The target is a peptidase M24 domain-containing protein from Pseudomonas.

Target sequence: MREQAPAVSRLLRDLAPLIGPQSNGLALQDQIVQEFERLGWQPMLVGYKDYPAAVPISIGKAVLNGFPTANPLPDNALVTIELVAASSTAYLAQSWTFAGAKADAKQLALLETGRQALKAGVACIRPGERVDAIGEAIAEVLDAHDLQPVIEYSGHGMGKDRMQSPLIFCYRNNYSKNERLQVGQILNVLVPAKPGARGIRFDTHNFQEAFTQDGKEAVVFSAMVEVTQEGHRLLSEWVN

Starting binder sequence: RKYKVISVRRLGFAGFSEPYDDLDVTVEVEDLDEDNAPATAYRGDDELTVLSAQKSDDDTVVVIFEDDDGDFYTVRLERV

Here is the predicted structure of the unmutated complex.
Amino acid sequence: MREQAPAVSRLLRDLAPLIGPQSNGLALQDQIVQEFERLGWQPMLVGYKDYPAAVPISIGKAVLNGFPTANPLPDNALVTIELVAASSTAYLAQSWTFAGAKADAKQLALLETGRQALKAGVACIRPGERVDAIGEAIAEVLDAHDLQPVIEYSGHGMGKDRMQSPLIFCYRNNYSKNERLQVGQILNVLVPAKPGARGIRFDTHNFQEAFTQDGKEAVVFSAMVEVTQEGHRLLSEWVN
Amino acid sequence: RKYKVISVRRLGFAGFSEPYDDLDVTVEVEDLDEDNAPATAYRGDDELTVLSAQKSDDDTVVVIFEDDDGDFYTVRLERV
């Protein structure tokens, strides 16, 4: 995990200059799968709950789990890319939203706030801290910028299982779980956020793909974090 | 007010889920003027662990719960 997680972030970072009409989702997927093969990683999404692709690419009002296509990528929309892989020793996951060259000021502000919200959630991670403190810190940043969480998605623990307890919400939650972070836990902290209203709808043909109900774009940022005796270690990197 | 279960999805990792509408679950939601909507969930006579209950809009609540096997579910409810 500690040695492999930074490579996920570097792969995402290398994709940033490719976001535009000179590229497309299928070409990005091929490049990502080739890099997974070079690293000895398996793509974990192909066939998972009937998902037919290896790399979700979500454009515009699509939030998560979009399908890569041969259509040129737009340069005026947000593009979310999700890397989900396994090595022989670890599960690896990071999602990041990118802007094309013609992104406007509102899109750039949304990206910056989403990144700041993720950093705020990660910053509170330490042994003995409540799991819910992560979502409270995220919510404080989102509220300050009039953003809403996409409540259908959450972060989670990683370890023996690729998804395990605790679920890590990016919002304030009234349910007391009395769960506290413990040294050695691996966390996938996830921030799906948008302006306007919270609502999403799942596609009737591809039940994994979700769209915003109001058509406004969402951002999705995530990080892999280890709970350490001294506090926490960011296993991934801030992509940008 | 009363809410009707519209859909059930079983959660997977990395934001994935699948329709699971055959799950025999009863969810009751208390209609409060808050982003959080108190909820209880049952499978037969067994109370399930609710992990989150949030309003999506004025008429819609999303509830997340865990079953006895440690599987996680998202339930969408709409006001009747």

All structures and effects on binding described here come from computational prediction, with no laboratory measurement behind them.

Round 1: what happens when the binder takes I6V and N36S? I6, on the first strand, has no lasting contact with the target, while N36, in a loop, rests against the target's N174 and hydrogen bonds to it.

Result: The complex is predicted to be about as stable as before, so the starting design remains the baseline. V6 makes no steady contact either, and the shorter S36 only grazes N174. The lost hydrogen bond seems to count for little.

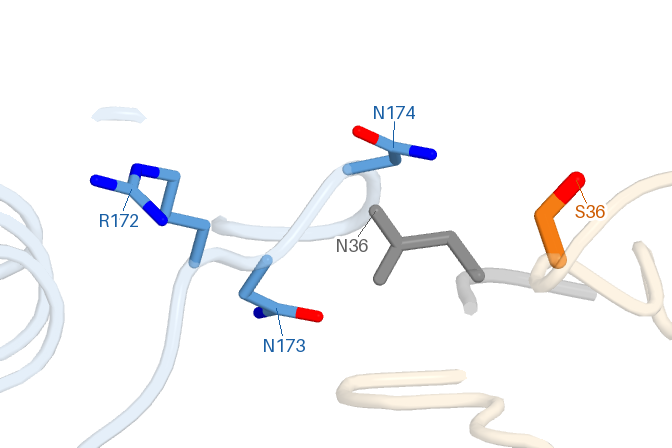
N36S near the target's R172, N173 and N174, with the old side chain in gray, the new one in orange and target residues in blue. Each close-up shows one of several predicted models, with close polar atoms joined by dashes; the description keeps to bonds found in a majority of the models.

Round 2: how does N36S fare alongside F13M? The binder's F13, on the first strand, lies against the target's Y48, V84, H156, R162 and M163, with a backbone hydrogen bond to Y48.

Result: The pair is computed to be neutral and is set aside. M13 keeps Y48, V84 and R162 and trades H156 and M163 for M44, while S36 has no steady partner. A flexible hydrophobic chain can apparently stand in for the ring.

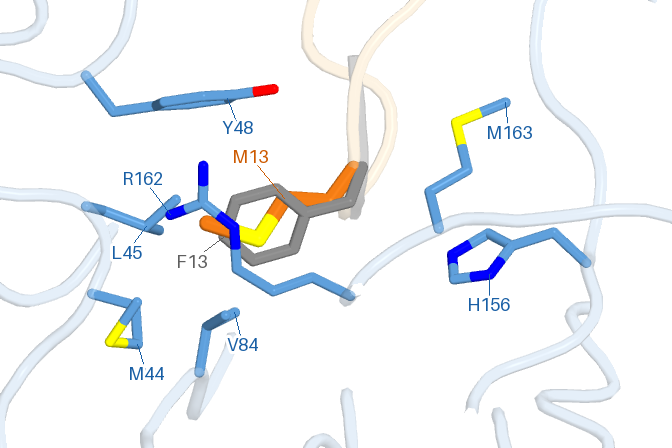
F13M among the target's M44, Y48, V84, H156, R162 and M163.

Round 3: what do A39G and R76K do? The backbone of the binder's A39 hydrogen bonds to the target's Y175, and R76, on the last strand, forms a salt bridge with the target's E152.

Result: Predicted stability holds level, and the baseline stays. G39 loses its contact, and K76 exchanges the salt bridge for a hydrogen bond to the target's I200 backbone, which may partly compensate.

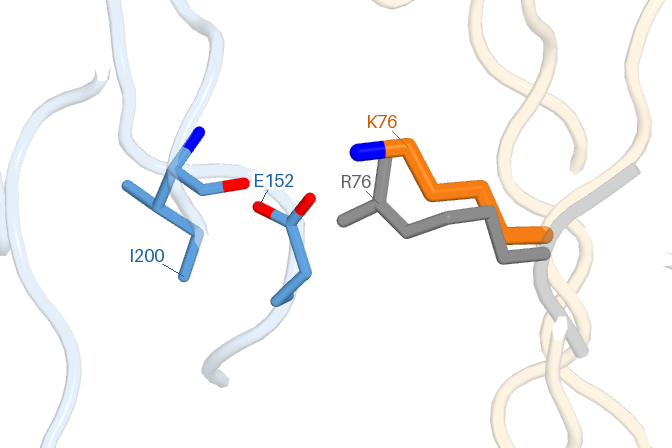
R76K beside the target's E152 and I200.

Round 4: what about A14G together with N36S, at the N174 contact? The binder's A14 sits in a loop and touches the target's V84.

Result: The mutations are predicted to make no real difference, and neither is kept. G14 only brushes the target's N65, E82 and H156, and S36 again lacks a steady contact. The alanine's methyl group looks dispensable.

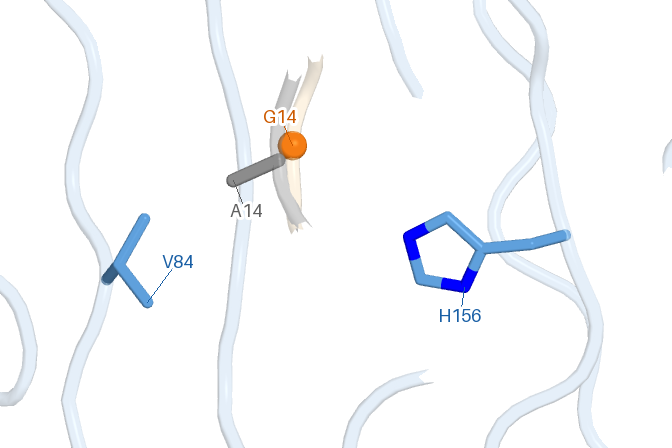
A14G near the target's V84 and H156.

Round 5: how does the binder respond to G12I and N36E? Its G12, on the first strand, just skims the target's Y48, K49 and M163, and N36 still bonds to N174.

Result: This pair is predicted to stabilize the complex and becomes the baseline. I12 settles against the target's Y48, while E36 hydrogen bonds to both the side chain and backbone of N174 and also reaches Y175. The binder's F13 loses Y48, but its L11 gains the target's M163 and its A37 backbone bonds to Y175. Covering an aromatic ring with isoleucine and extending a polar side chain could both help, though their effects cannot be separated.

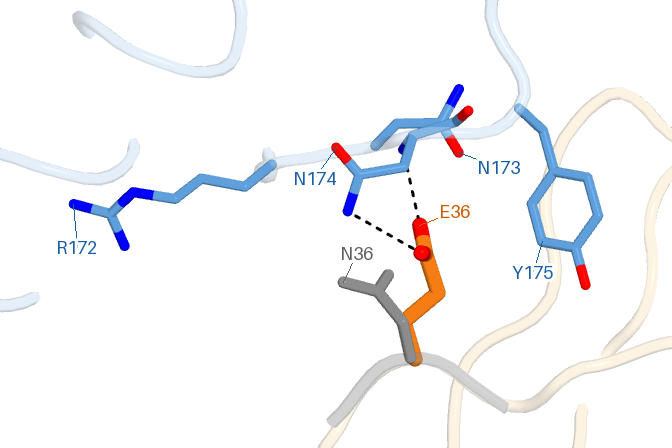
N36E beside the target's R172, N173, N174 and Y175.

Round 6: what follows from A14Y and Q54V? The binder's A14 now makes a backbone hydrogen bond to the target's H156. Q54, on the fifth strand, lies against the target's I151 and Y171 and hydrogen bonds to R198 and the R172 backbone.

Result: The combination is computed to be unfavorable and is dropped. Y14 keeps the H156 bond and adds V84. V54 retains the nonpolar contacts but has no amide for either hydrogen bond. That loss is a plausible cause, although the bulky tyrosine may also contribute.

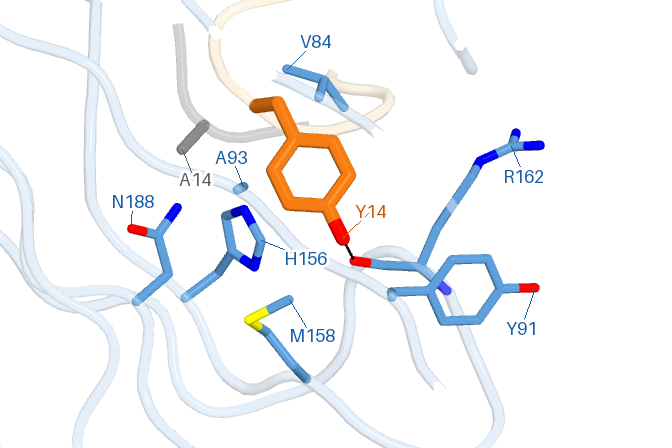
A14Y surrounded by target residues including V84, H156, R162 and N188.

Round 7: what is the effect of A37W and I64Y? The binder's A37 bonds through its backbone to the target's Y175, and I64, on the sixth strand, makes only glancing contact with the target's I151, L167, F169 and Y171.

Result: No net change in stability is predicted, so the baseline stands. W37 keeps the backbone bond. Y64 fits against the target's I151, S154, L167 and F169 and hydrogen bonds to the backbone from I151 to Y153. However, the binder's D35 loses its salt bridge to R198 and E36 its bonds to N174, perhaps because tryptophan disturbs their loop. Gains and losses may cancel.

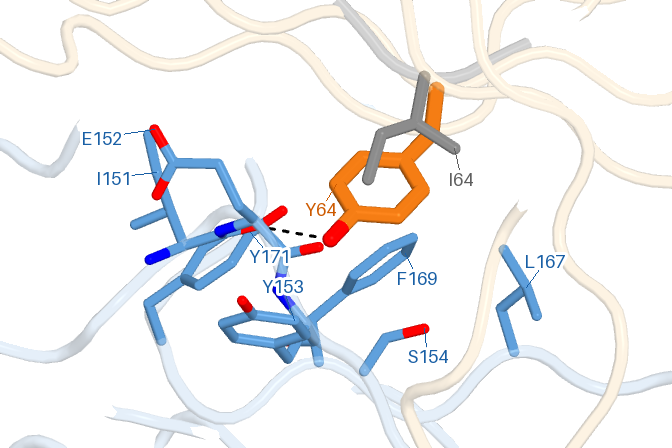
I64Y facing the target's I151, E152, Y153, S154, L167 and F169.

Round 8: where do D57Y and I64F lead? The binder's D57, on the fifth strand, has no regular partner, and I64 still sits loosely by the target's I151, L167, F169 and Y171.

Result: These mutations are computed to be favorable, and both join the baseline. Y57 lies against the target's G199, R201 and Q213, F64 meets E152, Y153 and F169, and the binder's S56 gains a hydrogen bond to E152. The rings probably bury surface that the smaller residues left open. Neither can take sole credit, particularly since tyrosine at 64 brought no predicted gain in its own pairing.

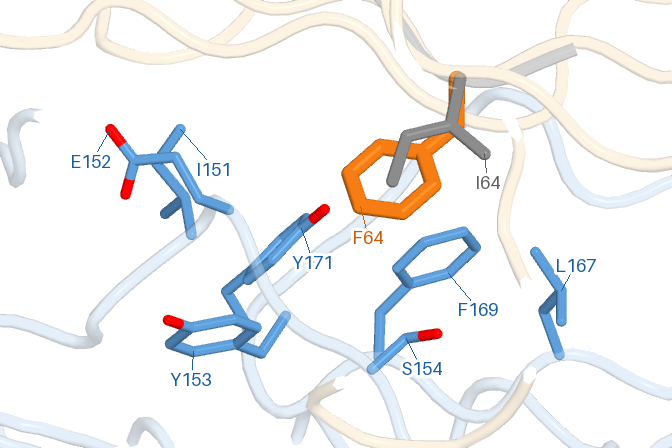
I64F facing target residues including E152, Y153 and F169.

Round 9: how do D24K and L51Q play out? The binder's D24 is a loop residue with no steady target contact. L51, on the fifth strand, touches the target's L167 and F169 and makes a backbone hydrogen bond to N173.

Result: The complex is predicted to be neither stabilized nor destabilized, and the baseline is retained. K24 finds no partner, and Q51 preserves the leucine's contacts, presumably because its methylene groups can cover the same hydrophobic surface.

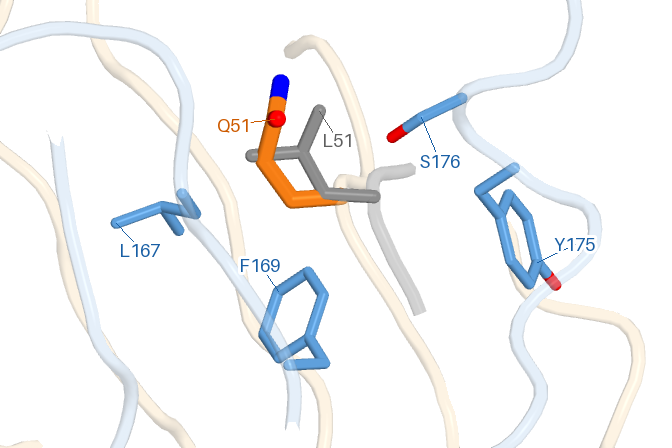
L51Q near the target's L167, F169, Y175 and S176.

Round 10: and if L51Q, beside the target's L167 and F169, comes with E18V? The binder's E18, on the second strand, leans on the target's K49 and forms a salt bridge with it.

Result: The computed effect is neutral, so neither is adopted. Q51 again behaves like leucine. V18 gives up the charge pairing but touches the target's Y48 and K49, so nonpolar contact may make up for the salt bridge.

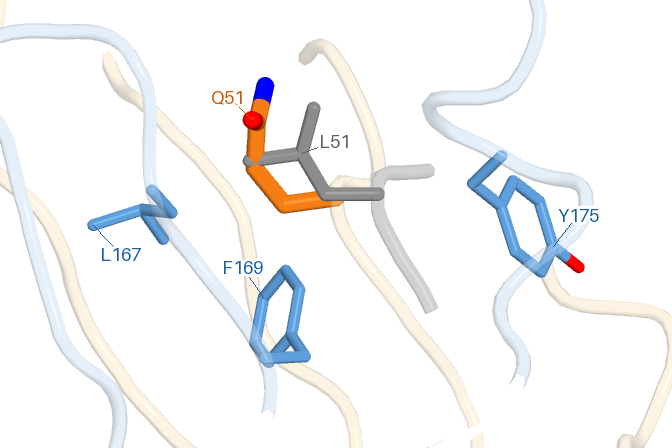
L51Q beside the target's L167, F169 and Y175.

Round 11: what comes of E18D and A53V? The binder's E18 pairs with the target's K49, and A53, on the fifth strand, rests against the target's Y175.

Result: Together they are predicted to destabilize the complex and are discarded. D18 keeps the salt bridge and adds a hydrogen bond to the target's Q208, and V53 still touches Y175, so their own contacts do not explain the outcome. Elsewhere, the binder's D35 loses R198 and E36 loses the N174 backbone. The branched valine might displace that loop, but this is uncertain.

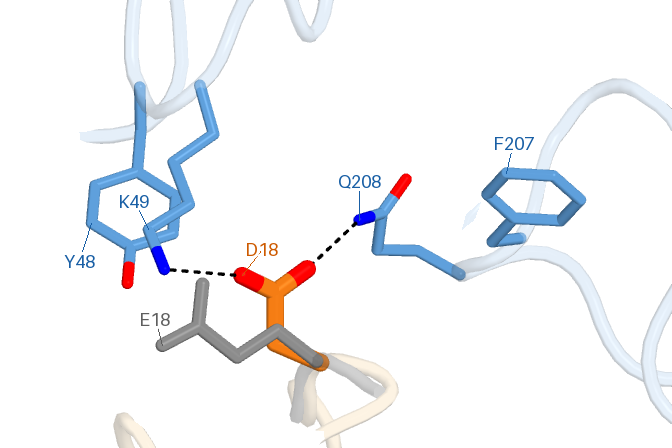
E18D among the target's Y48, K49, F207 and Q208.

Round 12: how does the interface take G15I and F72N? The binder's G15, in a loop, makes a backbone hydrogen bond to the target's N65. F72, on the last strand, covers the target's M163, S165 and L167.

Result: The prediction is unfavorable, leaving the baseline in place. I15 keeps the N65 bond and reaches the target's L64, E82, Y153 and L190, but its binder neighbors F13 and A14 lose the V84 contact and the H156 bond, respectively. N72 touches only L167. Crowding in the loop, removal of a ring from a largely hydrophobic patch, or both could be responsible.

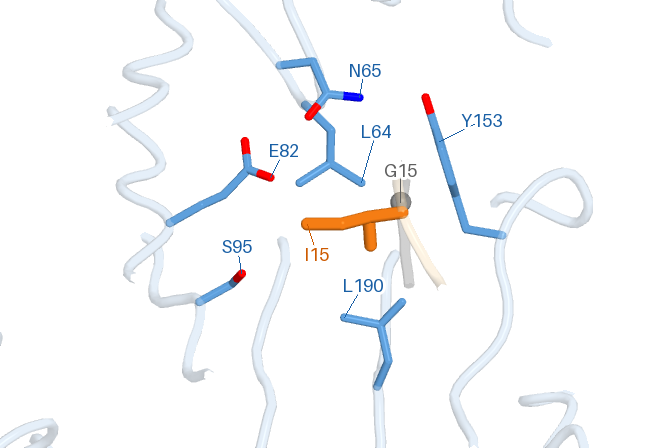
G15I among target residues including L64, N65, E82, Y153 and L190.

Round 13: what do V5I and P19L bring? The binder's V5, on the first strand, has no stable target contact, while P19, on the second, sits against the target's F207.

Result: Computed stability is essentially unchanged, and the pair is not carried forward. I5 remains unengaged and L19 takes over the F207 contact, suggesting that either nonpolar side chain suits this ring.

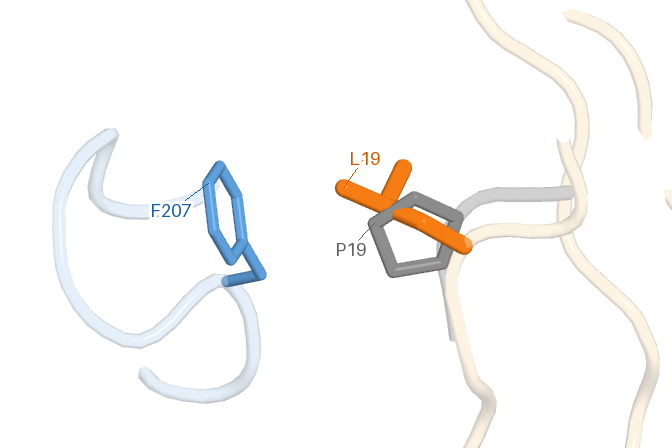
P19L next to the target's F207.

Round 14: what if P19L, at the target's F207, is paired with D68P? The binder's D68 lies in a loop without a consistent target partner.

Result: This version is predicted to match the baseline, which stays. L19 meets F207 again, and P68 makes no steady contact. The binder's Y57 loses the target's R201 at no evident cost.

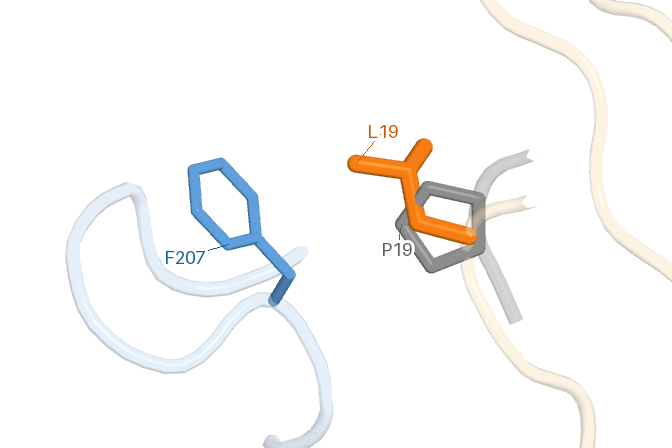
P19L against the target's F207.

Round 15: how do P38M and K55R compare with the baseline? The binder's loop residue P38 lightly touches the target's Y175, and K55, on the fifth strand, hydrogen bonds through its backbone to the target's R198.

Result: They are computed to be neither favorable nor unfavorable and are left out. R55 keeps the bond, which needs no particular side chain. M38 settles on Y175, but the binder's E36 loses that contact and a bond to N174, so the exchange may be even.

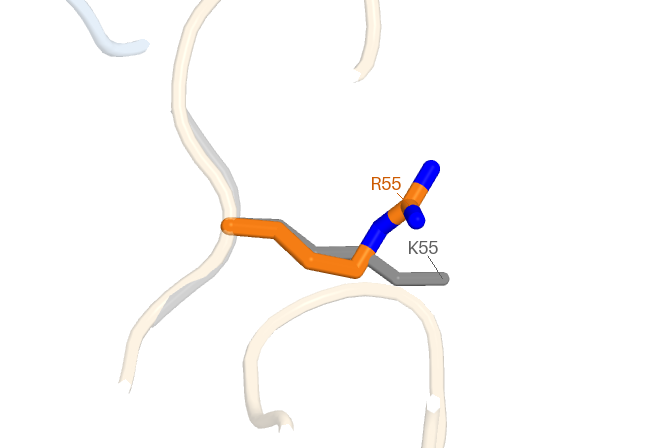
K55R, with no target residue close enough to be drawn.

Round 16: what happens with T49S and S52A, both on the binder's fifth strand? T49 grazes the target's K177, while S52 lies against the target's F169 and Y171 and hydrogen bonds to Y171.

Result: Predicted stability stays about the same, and neither is kept. S49 has no steady contact, and A52 still fits against both rings without the hydrogen bond. A snug fit may matter more here than the hydroxyl.

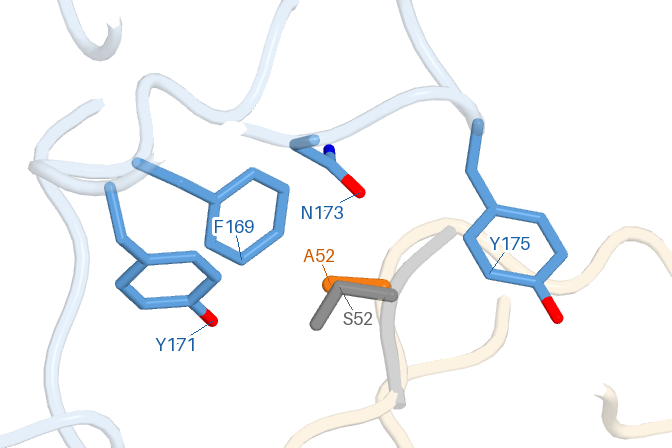
S52A near the target's F169, Y171, N173 and Y175.

The best design overall is the round 8 baseline, carrying G12I, N36E, D57Y and I64F. It is predicted to form a more stable complex than the starting binder, with a confidently modelled interface.

Final binder sequence: RKYKVISVRRLIFAGFSEPYDDLDVTVEVEDLDEDEAPATAYRGDDELTVLSAQKSYDDTVVVFFEDDDGDFYTVRLERV

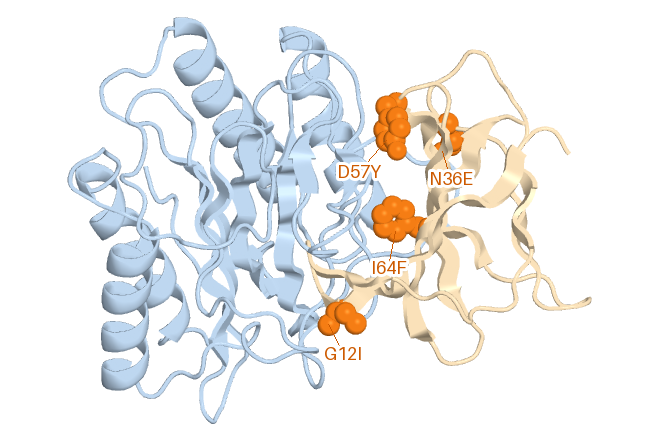
The final complex, with the target in pale blue, the binder in pale orange and the side chains that differ from the start as orange spheres.

So what does this target want? The predictions favor hydrophobic side chains at binder positions 12 and 13, against the target's Y48 and V84, with the unmutated F16 covering L45, Y48 and Y51. They also favor aromatic rings at binder position 57, by the target's G199 and R201, at 64, by Y153 and F169, and at 72, over M163 and L167. The preferred polar anchors are the binder's E36 at the target's N174, Q54 at R172 and R198, and D35 at R198. Binder positions 18, 19, 51 and 52 contact the target but accept some substitutions.

The predictions argue against combining larger residues at binder positions 14 or 15 with the loss of Q54's amide or F72's ring, and against E18D with A53V. Because every mutation came in a pair, these preferences are inferences. Added contacts are most promising when the existing anchors, especially those in the binder's D35 and E36 loop, stay intact.